Client: The target is a four helix bundle protein from Candidatus Wildermuthbacteria.

Its sequence is: MNLNRWKTFTKSQQLLMIGSEIMRANVWQRKDDEKFLGALERGMHLIKLCQLDEKWQNAKAMLAGLQEEFQKFSTKSRVDDTSVLYRAL

The starting minibinder is: SNLLSEEEQKDVEELLKSMDGKTKKIVEDLLKRAQKIFEKAEEKGIDDPEVVAAMKQLVLAAVQMLASGNSNPAIILSLILKLLQGLLN

Structure prediction before any mutation:
Amino acid sequence: MNLNRWKTFTKSQQLLMIGSEIMRANVWQRKDDEKFLGALERGMHLIKLCQLDEKWQNAKAMLAGLQEEFQKFSTKSRVDDTSVLYRAL
Amino acid sequence: SNLLSEEEQKDVEELLKSMDGKTKKIVEDLLKRAQKIFEKAEEKGIDDPEVVAAMKQLVLAAVQMLASGNSNPAIILSLILKLLQGLLN
Repeated sequence: MNLNRWKTFTKSQQLLMIGSEIMRANVWQRKDDEKFLGALERGMHLIKLCQLDEKWQNAKAMLAGLQEEFQKFSTKSRVDDTSVLYRAL
Repeated sequence: SNLLSEEEQKDVEELLKSMDGKTKKIVEDLLKRAQKIFEKAEEKGIDDPEVVAAMKQLVLAAVQMLASGNSNPAIILSLILKLLQGLLN
């Protein structure tokens, strides 16, 4: 996915495409490490494209936080997952 | 107003019957948080049908994945909820 093509999608379409990679990561977690990490990496790439798209100019902090969460699952998935469960605030 | 229609709420209730008590509480927490995000969107005047449809699609997909029993709740709660908040911006 390149930036020019990415910009042609609506904000809602872009979110659903990122959501797709989250769902794919969930399917492969603890079943196929390569497919799991691949989904997270594709999702993080789409988040970077959002950071370059002016449709998201008011959401930079949210996008940075989302990318950080993807990175945490990318590293913590190789450890027991009980440490990544957040309490509801 | 309610993010999920009465028909969609019925569909979710059927899925809840297939879940163990732990998973059921997680799904109920997801739905409560998603509803709060939607209510905040309404307060901000965000009523675009495409945005609302995207919120519904993400929530229903997350519920279905949690109902399958092959999901990590931390991924769903952390990443999906953060995506929903992105629609507010």

Consultant: All the structures and binding outcomes here are computational estimates, and none has been measured.

Client: Would the binder bind better or worse with tyrosine in place of its loop residue Asn72?

Consultant: Far worse, according to the prediction. Asn72 hydrogen-bonds to target Gln29 and, through its backbone, to target Asn26. With tyrosine, no reliable binding arrangement emerges, perhaps because the ring is too bulky for this polar spot.

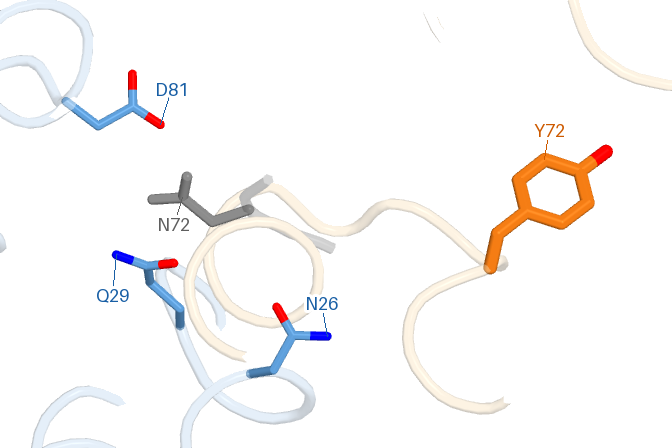
Tyrosine (orange) in place of Asn72 (gray), overlaid on the earlier pose, with target Asn26 and Gln29 (blue). Here and below, any dashes link polar atoms that lie close in one sampled model; some don't hold up in repeat predictions, and the text doesn't count them.

Client: Is it deleterious to put leucine in place of loop residue Asn70 and phenylalanine in place of Lys82, on helix 4?

Consultant: Yes, predicted binding falls sharply. Asn70 only grazes the target, while Lys82 lies against target Gly65, Leu66 and Glu69. The variant cannot be placed with confidence, and neither change can be blamed alone.

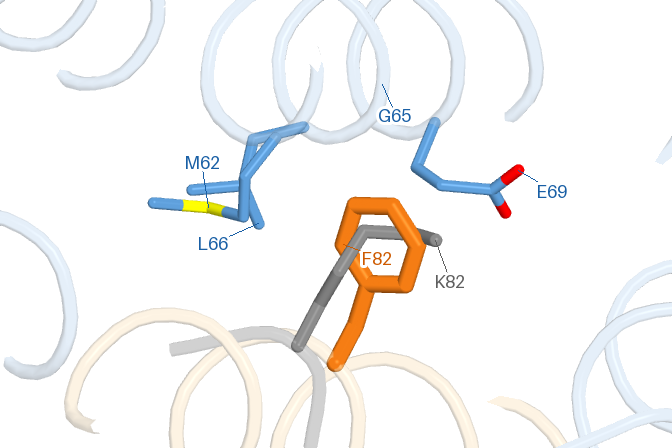
Phenylalanine in place of Lys82, with target Gly65, Leu66 and Glu69.

Client: Does lysine in place of Asn70, with arginine in place of Ser78 on helix 4, make a better binder?

Consultant: Yes, it is predicted to, and this becomes the current lead. Lys70 merely brushes target Lys31. Arg78 replaces serine's hydrogen bond to target Glu69 with a salt bridge, keeps contact with target Phe73 and reaches target Val79 and Leu85. That plausibly outweighs the positive charge of target Lys72 nearby, though the two changes share the credit.

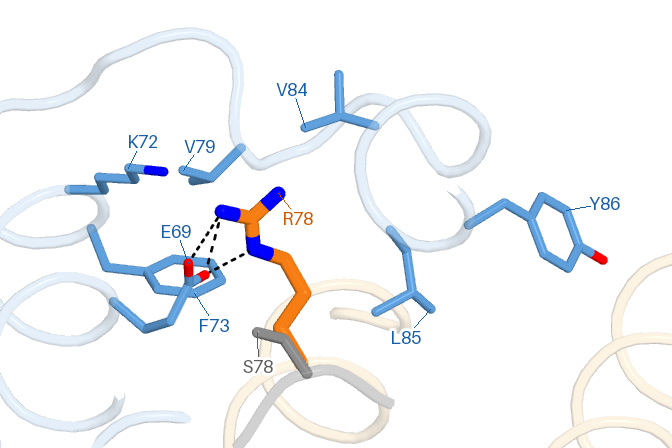
Arginine in place of Ser78, with target Glu69, Lys72 and Phe73.

Client: Is binding gained or reduced with alanine in place of Leu77, on helix 4?

Consultant: Greatly reduced, in the prediction. Leu77 rests on target Leu85, and the alanine variant finds no convincing pose. A methyl group may be too small to supply that hydrophobic support.

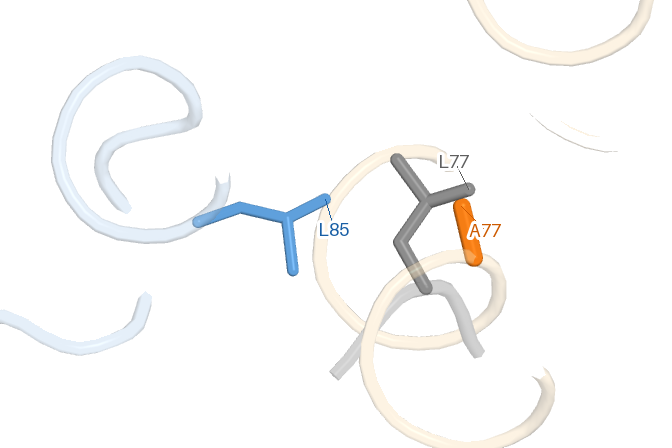
Alanine in place of Leu77, overlaid on the earlier pose, with target Leu85.

Client: What does glutamate in place of Lys82 do to affinity?

Consultant: It leaves predicted affinity about the same, so the current lead stays. Lysine touches target Gly65 and Leu66, whereas glutamate has no consistent partner and the binder sits differently. The contacts don't explain why this is tolerated.

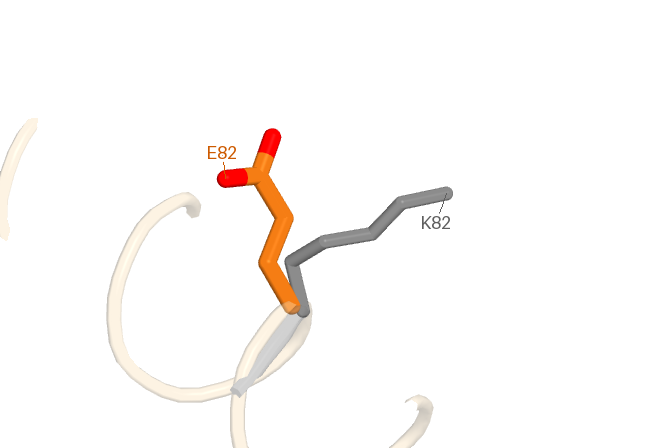
Glutamate in place of Lys82, with the earlier binder overlaid on the new pose.

Client: Would binding be better or worse with isoleucine in place of Leu83, on helix 4?

Consultant: Much worse, as modelled. Leu83 nestles against target Leu15 and Ile18, and isoleucine yields no dependable pose. Both are hydrophobic and equal in size, so branching nearer the backbone probably spoils the fit here.

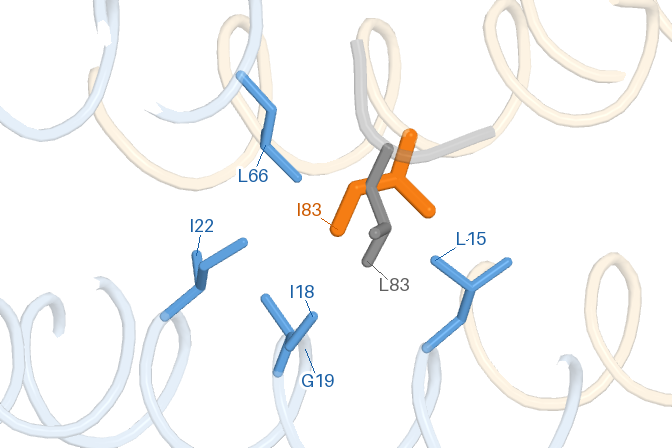
Isoleucine in place of Leu83, with target Leu15 and Ile18.

Client: Is isoleucine in place of Leu79, on the same helix, deleterious?

Consultant: No, it is predicted to be highly advantageous, and it joins the current lead. Ile79 keeps leucine's contacts with target Ile22, Glu69 and Phe70 but leaves target Phe73. The binder shifts, bringing its Ala61, Met65 and Lys70 against target Met23, Ile22 and Asn26 respectively, while its Asn72 lets go of target Asn26 and Gln29. The new shape may let helix 3 settle more snugly.

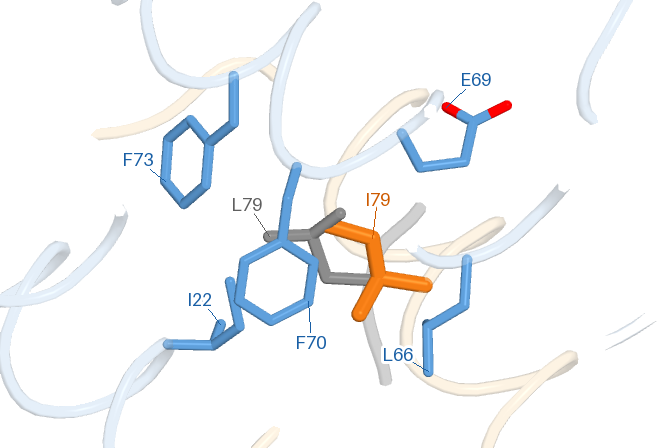
Isoleucine in place of Leu79, with target Ile22, Glu69, Phe70 and Phe73.

Client: Does valine in place of Ile26 on helix 2, with phenylalanine in place of Gly86 on helix 4, make a better binder?

Consultant: No, the prediction is a far worse one, with no trustworthy pose. Ile26 only skims target Leu85, and Gly86 just reaches target Leu15, Trp56 and Met62. A ring may not fit where glycine sits, but the valine could also contribute.

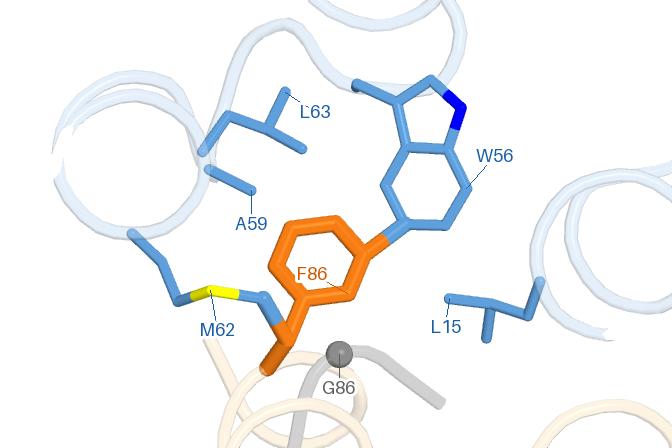
Phenylalanine in place of Gly86, with target Leu15, Trp56 and Met62.

Client: Is binding gained or reduced with tyrosine in place of Arg78 and phenylalanine in place of Leu83?

Consultant: Predicted binding is reduced, and the pose changes. Tyr78 loses the salt bridge to target Glu69 and finds no stable partner. On the target, Phe83 keeps Leu15 but trades Ile18 and Leu66 for Leu16, Gly19, Tyr86 and Leu89. That new packing apparently fails to cover the losses.

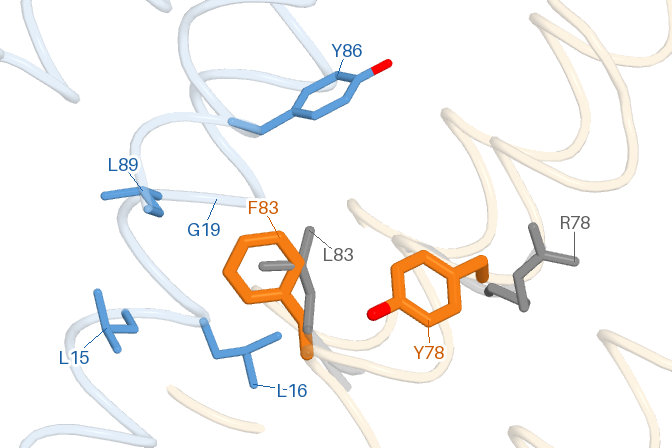
Tyrosine in place of Arg78 and phenylalanine in place of Leu83, with target Leu15, Leu16 and Tyr86 in the new pose.

Client: What happens to affinity with glutamate in place of Ala54, on helix 3, and leucine in place of Arg78?

Consultant: Computed affinity drops steeply. The binder docks differently, with Glu54 keeping alanine's contact with target Leu16, touching target Met17 and hydrogen-bonding to target Ser20. Leu78 holds nothing steadily, so the missing salt bridge is one possible cause.

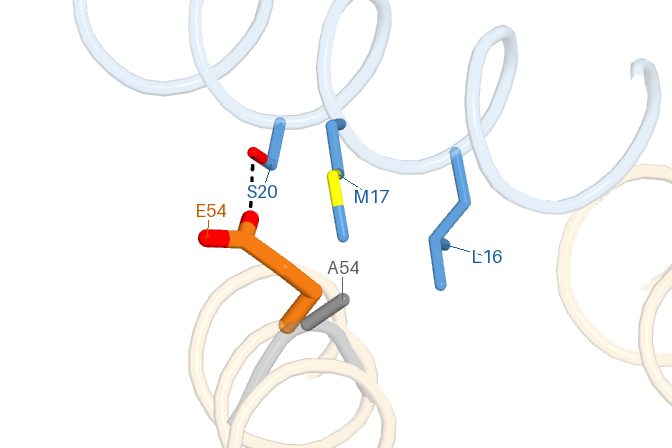
Glutamate in place of Ala54, with target Leu16, Met17 and Ser20 in the new pose.

Client: Would binding be better or worse with alanine in place of Leu77 and histidine in place of Arg78?

Consultant: Far worse is the expectation, again in another pose. Position 77 now lacks a lasting target contact with either residue, and the shorter, mostly neutral histidine loses target Glu69. Alanine has already fared badly alone, so either change could be responsible.

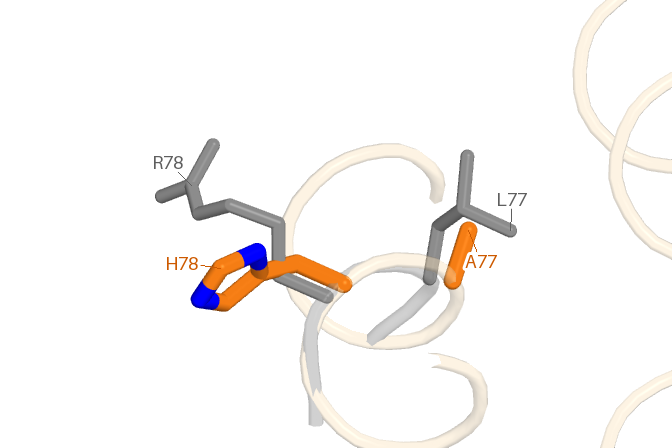
Alanine in place of Leu77 and histidine in place of Arg78, with the earlier binder overlaid on the new pose.

Client: Is arginine in place of Leu58 on helix 3, with methionine in place of Lys70, deleterious?

Consultant: Yes, severely so in the prediction. Leu58 presses against target Leu16, which arginine hardly touches in the rearranged complex. Position 70 moves from target Asn26 to target Phe9. A charge facing a hydrophobic patch may be the trouble, though methionine's part is unresolved.

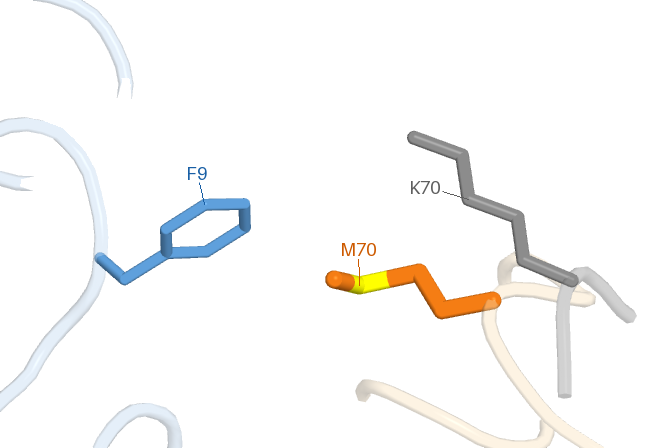
Methionine in place of Lys70, with target Phe9 in the new pose.

Client: Do threonine in place of Ser71 and glutamate in place of Asn72, both in the loop, make a better binder?

Consultant: No, a much worse one, as computed. Ser71 hydrogen-bonds to target Asn26 and touches target Phe73, while threonine only leans on Asn26. Glu72 trades a hydrogen bond to target Val79's backbone for contact with target Gln29 and a salt bridge to target Arg30. Binder Lys70 also loses target Asn26. The new charge pair seemingly cannot replace the loop's original contacts.

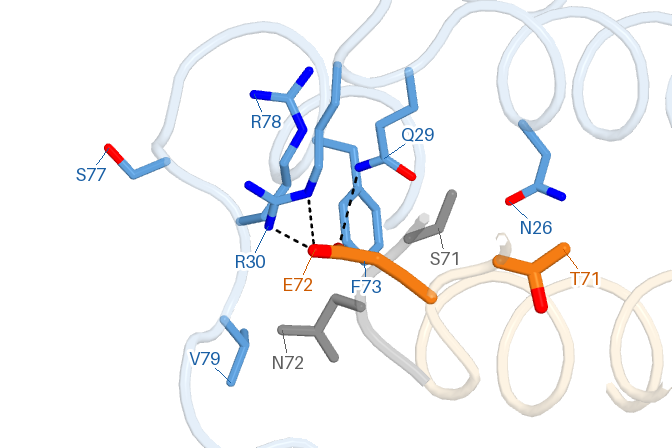
Threonine in place of Ser71 and glutamate in place of Asn72, with target Asn26, Gln29 and Arg30.

Client: Is binding gained or reduced with phenylalanine in place of Ala54?

Consultant: Modelled binding is heavily reduced. The binder shifts, and its positions 54, 57 and 58 all lose target Leu16, while its Glu50 loses a hydrogen bond to target Thr10. The ring probably pushes helix 3 away from a surface that alanine approaches closely.

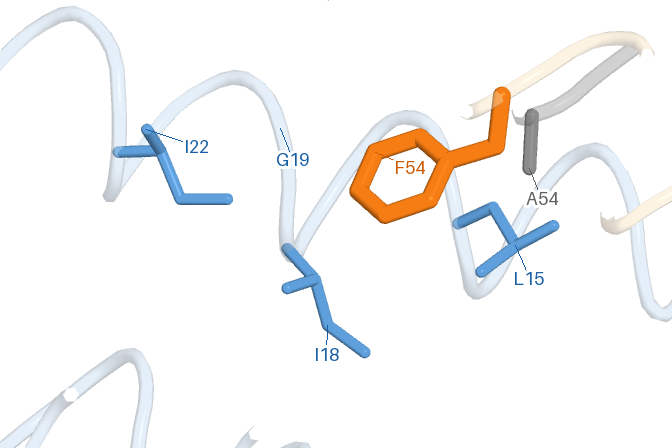
Phenylalanine in place of Ala54, with target Leu15, Ile18 and Ile22 in the new pose.

Client: What does phenylalanine in place of Leu58 do to affinity?

Consultant: It greatly lowers predicted affinity. Phe58 keeps target Leu16 and adds target Gly19, Ser20 and Met23, but in a different pose. Those contacts alone don't explain the loss; accommodating the ring may disturb the fit elsewhere.

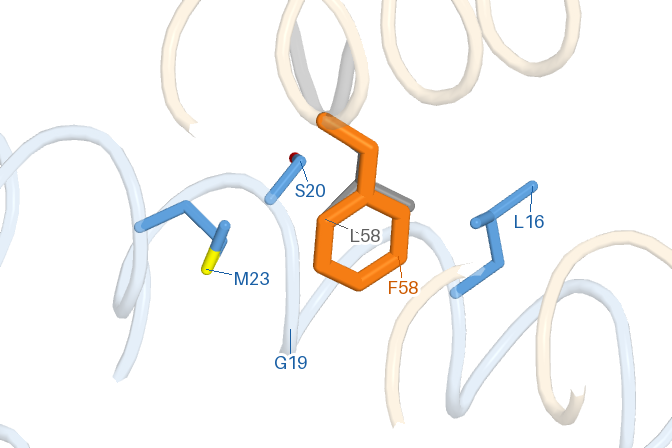
Phenylalanine in place of Leu58, with target Leu16, Gly19, Ser20 and Met23 in the new pose.

Client: Would binding be better or worse with glycine in place of Ala62, on helix 3, and glutamine in place of Asn89, at the binder's tail?

Consultant: Better, by prediction, and both enter the current lead. Neither residue at 62 steadily touches the target. Gln89 keeps the backbone hydrogen bond to target Lys11 and adds packing against target Trp56 and Ala59. Its extra reach may help, though glycine's effect cannot be separated.

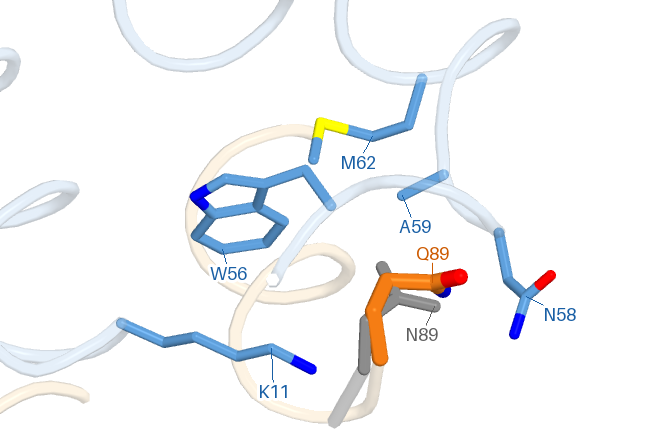
Glutamine in place of Asn89, with target Lys11, Trp56 and Ala59.

Client: Which design comes out best overall?

Consultant: The one carrying Gly62, Lys70, Arg78, Ile79 and Gln89. It is predicted to bind far better than the starting design, with a confidently modelled interface.

Its sequence is: SNLLSEEEQKDVEELLKSMDGKTKKIVEDLLKRAQKIFEKAEEKGIDDPEVVAAMKQLVLAGVQMLASGKSNPAIILRIILKLLQGLLQ

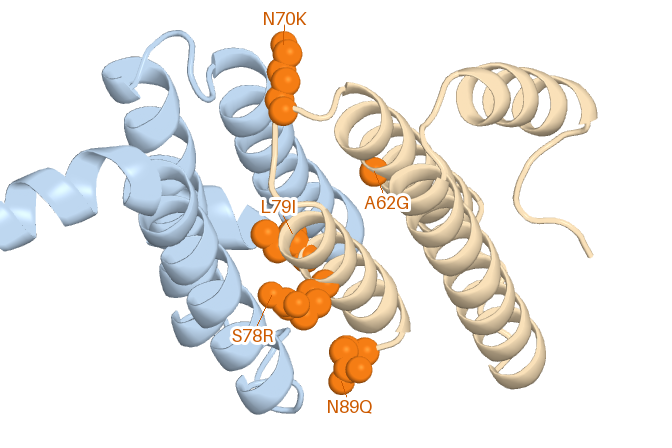
The final complex, with the target pale blue, the binder pale orange and the changed side chains as orange spheres.

Client: What does this target want from a binder?

Consultant: The predictions favor closely fitted aliphatic side chains on two binder helices. On helix 3, small Ala54 and medium-sized Leu58 meet target Leu16, while Ala61 and Met65 cover target Met23. On helix 4, shape matters: isoleucine at 79 against target Ile22 and Phe70, but leucine at 83 against target Leu15 and Ile18.

Around that core, they favor designs with polar partners: Arg78 for target Glu69, Ser71 for target Asn26, and Gln89 beside target Lys11 and Trp56.

They disfavor aromatic rings at binder positions 54, 58 and 72, and trimming Leu77 to alanine. Every replacement of Arg78 also fares worse, although always alongside another change. Extra contacts are no guarantee of better predicted binding, especially when existing ones are lost.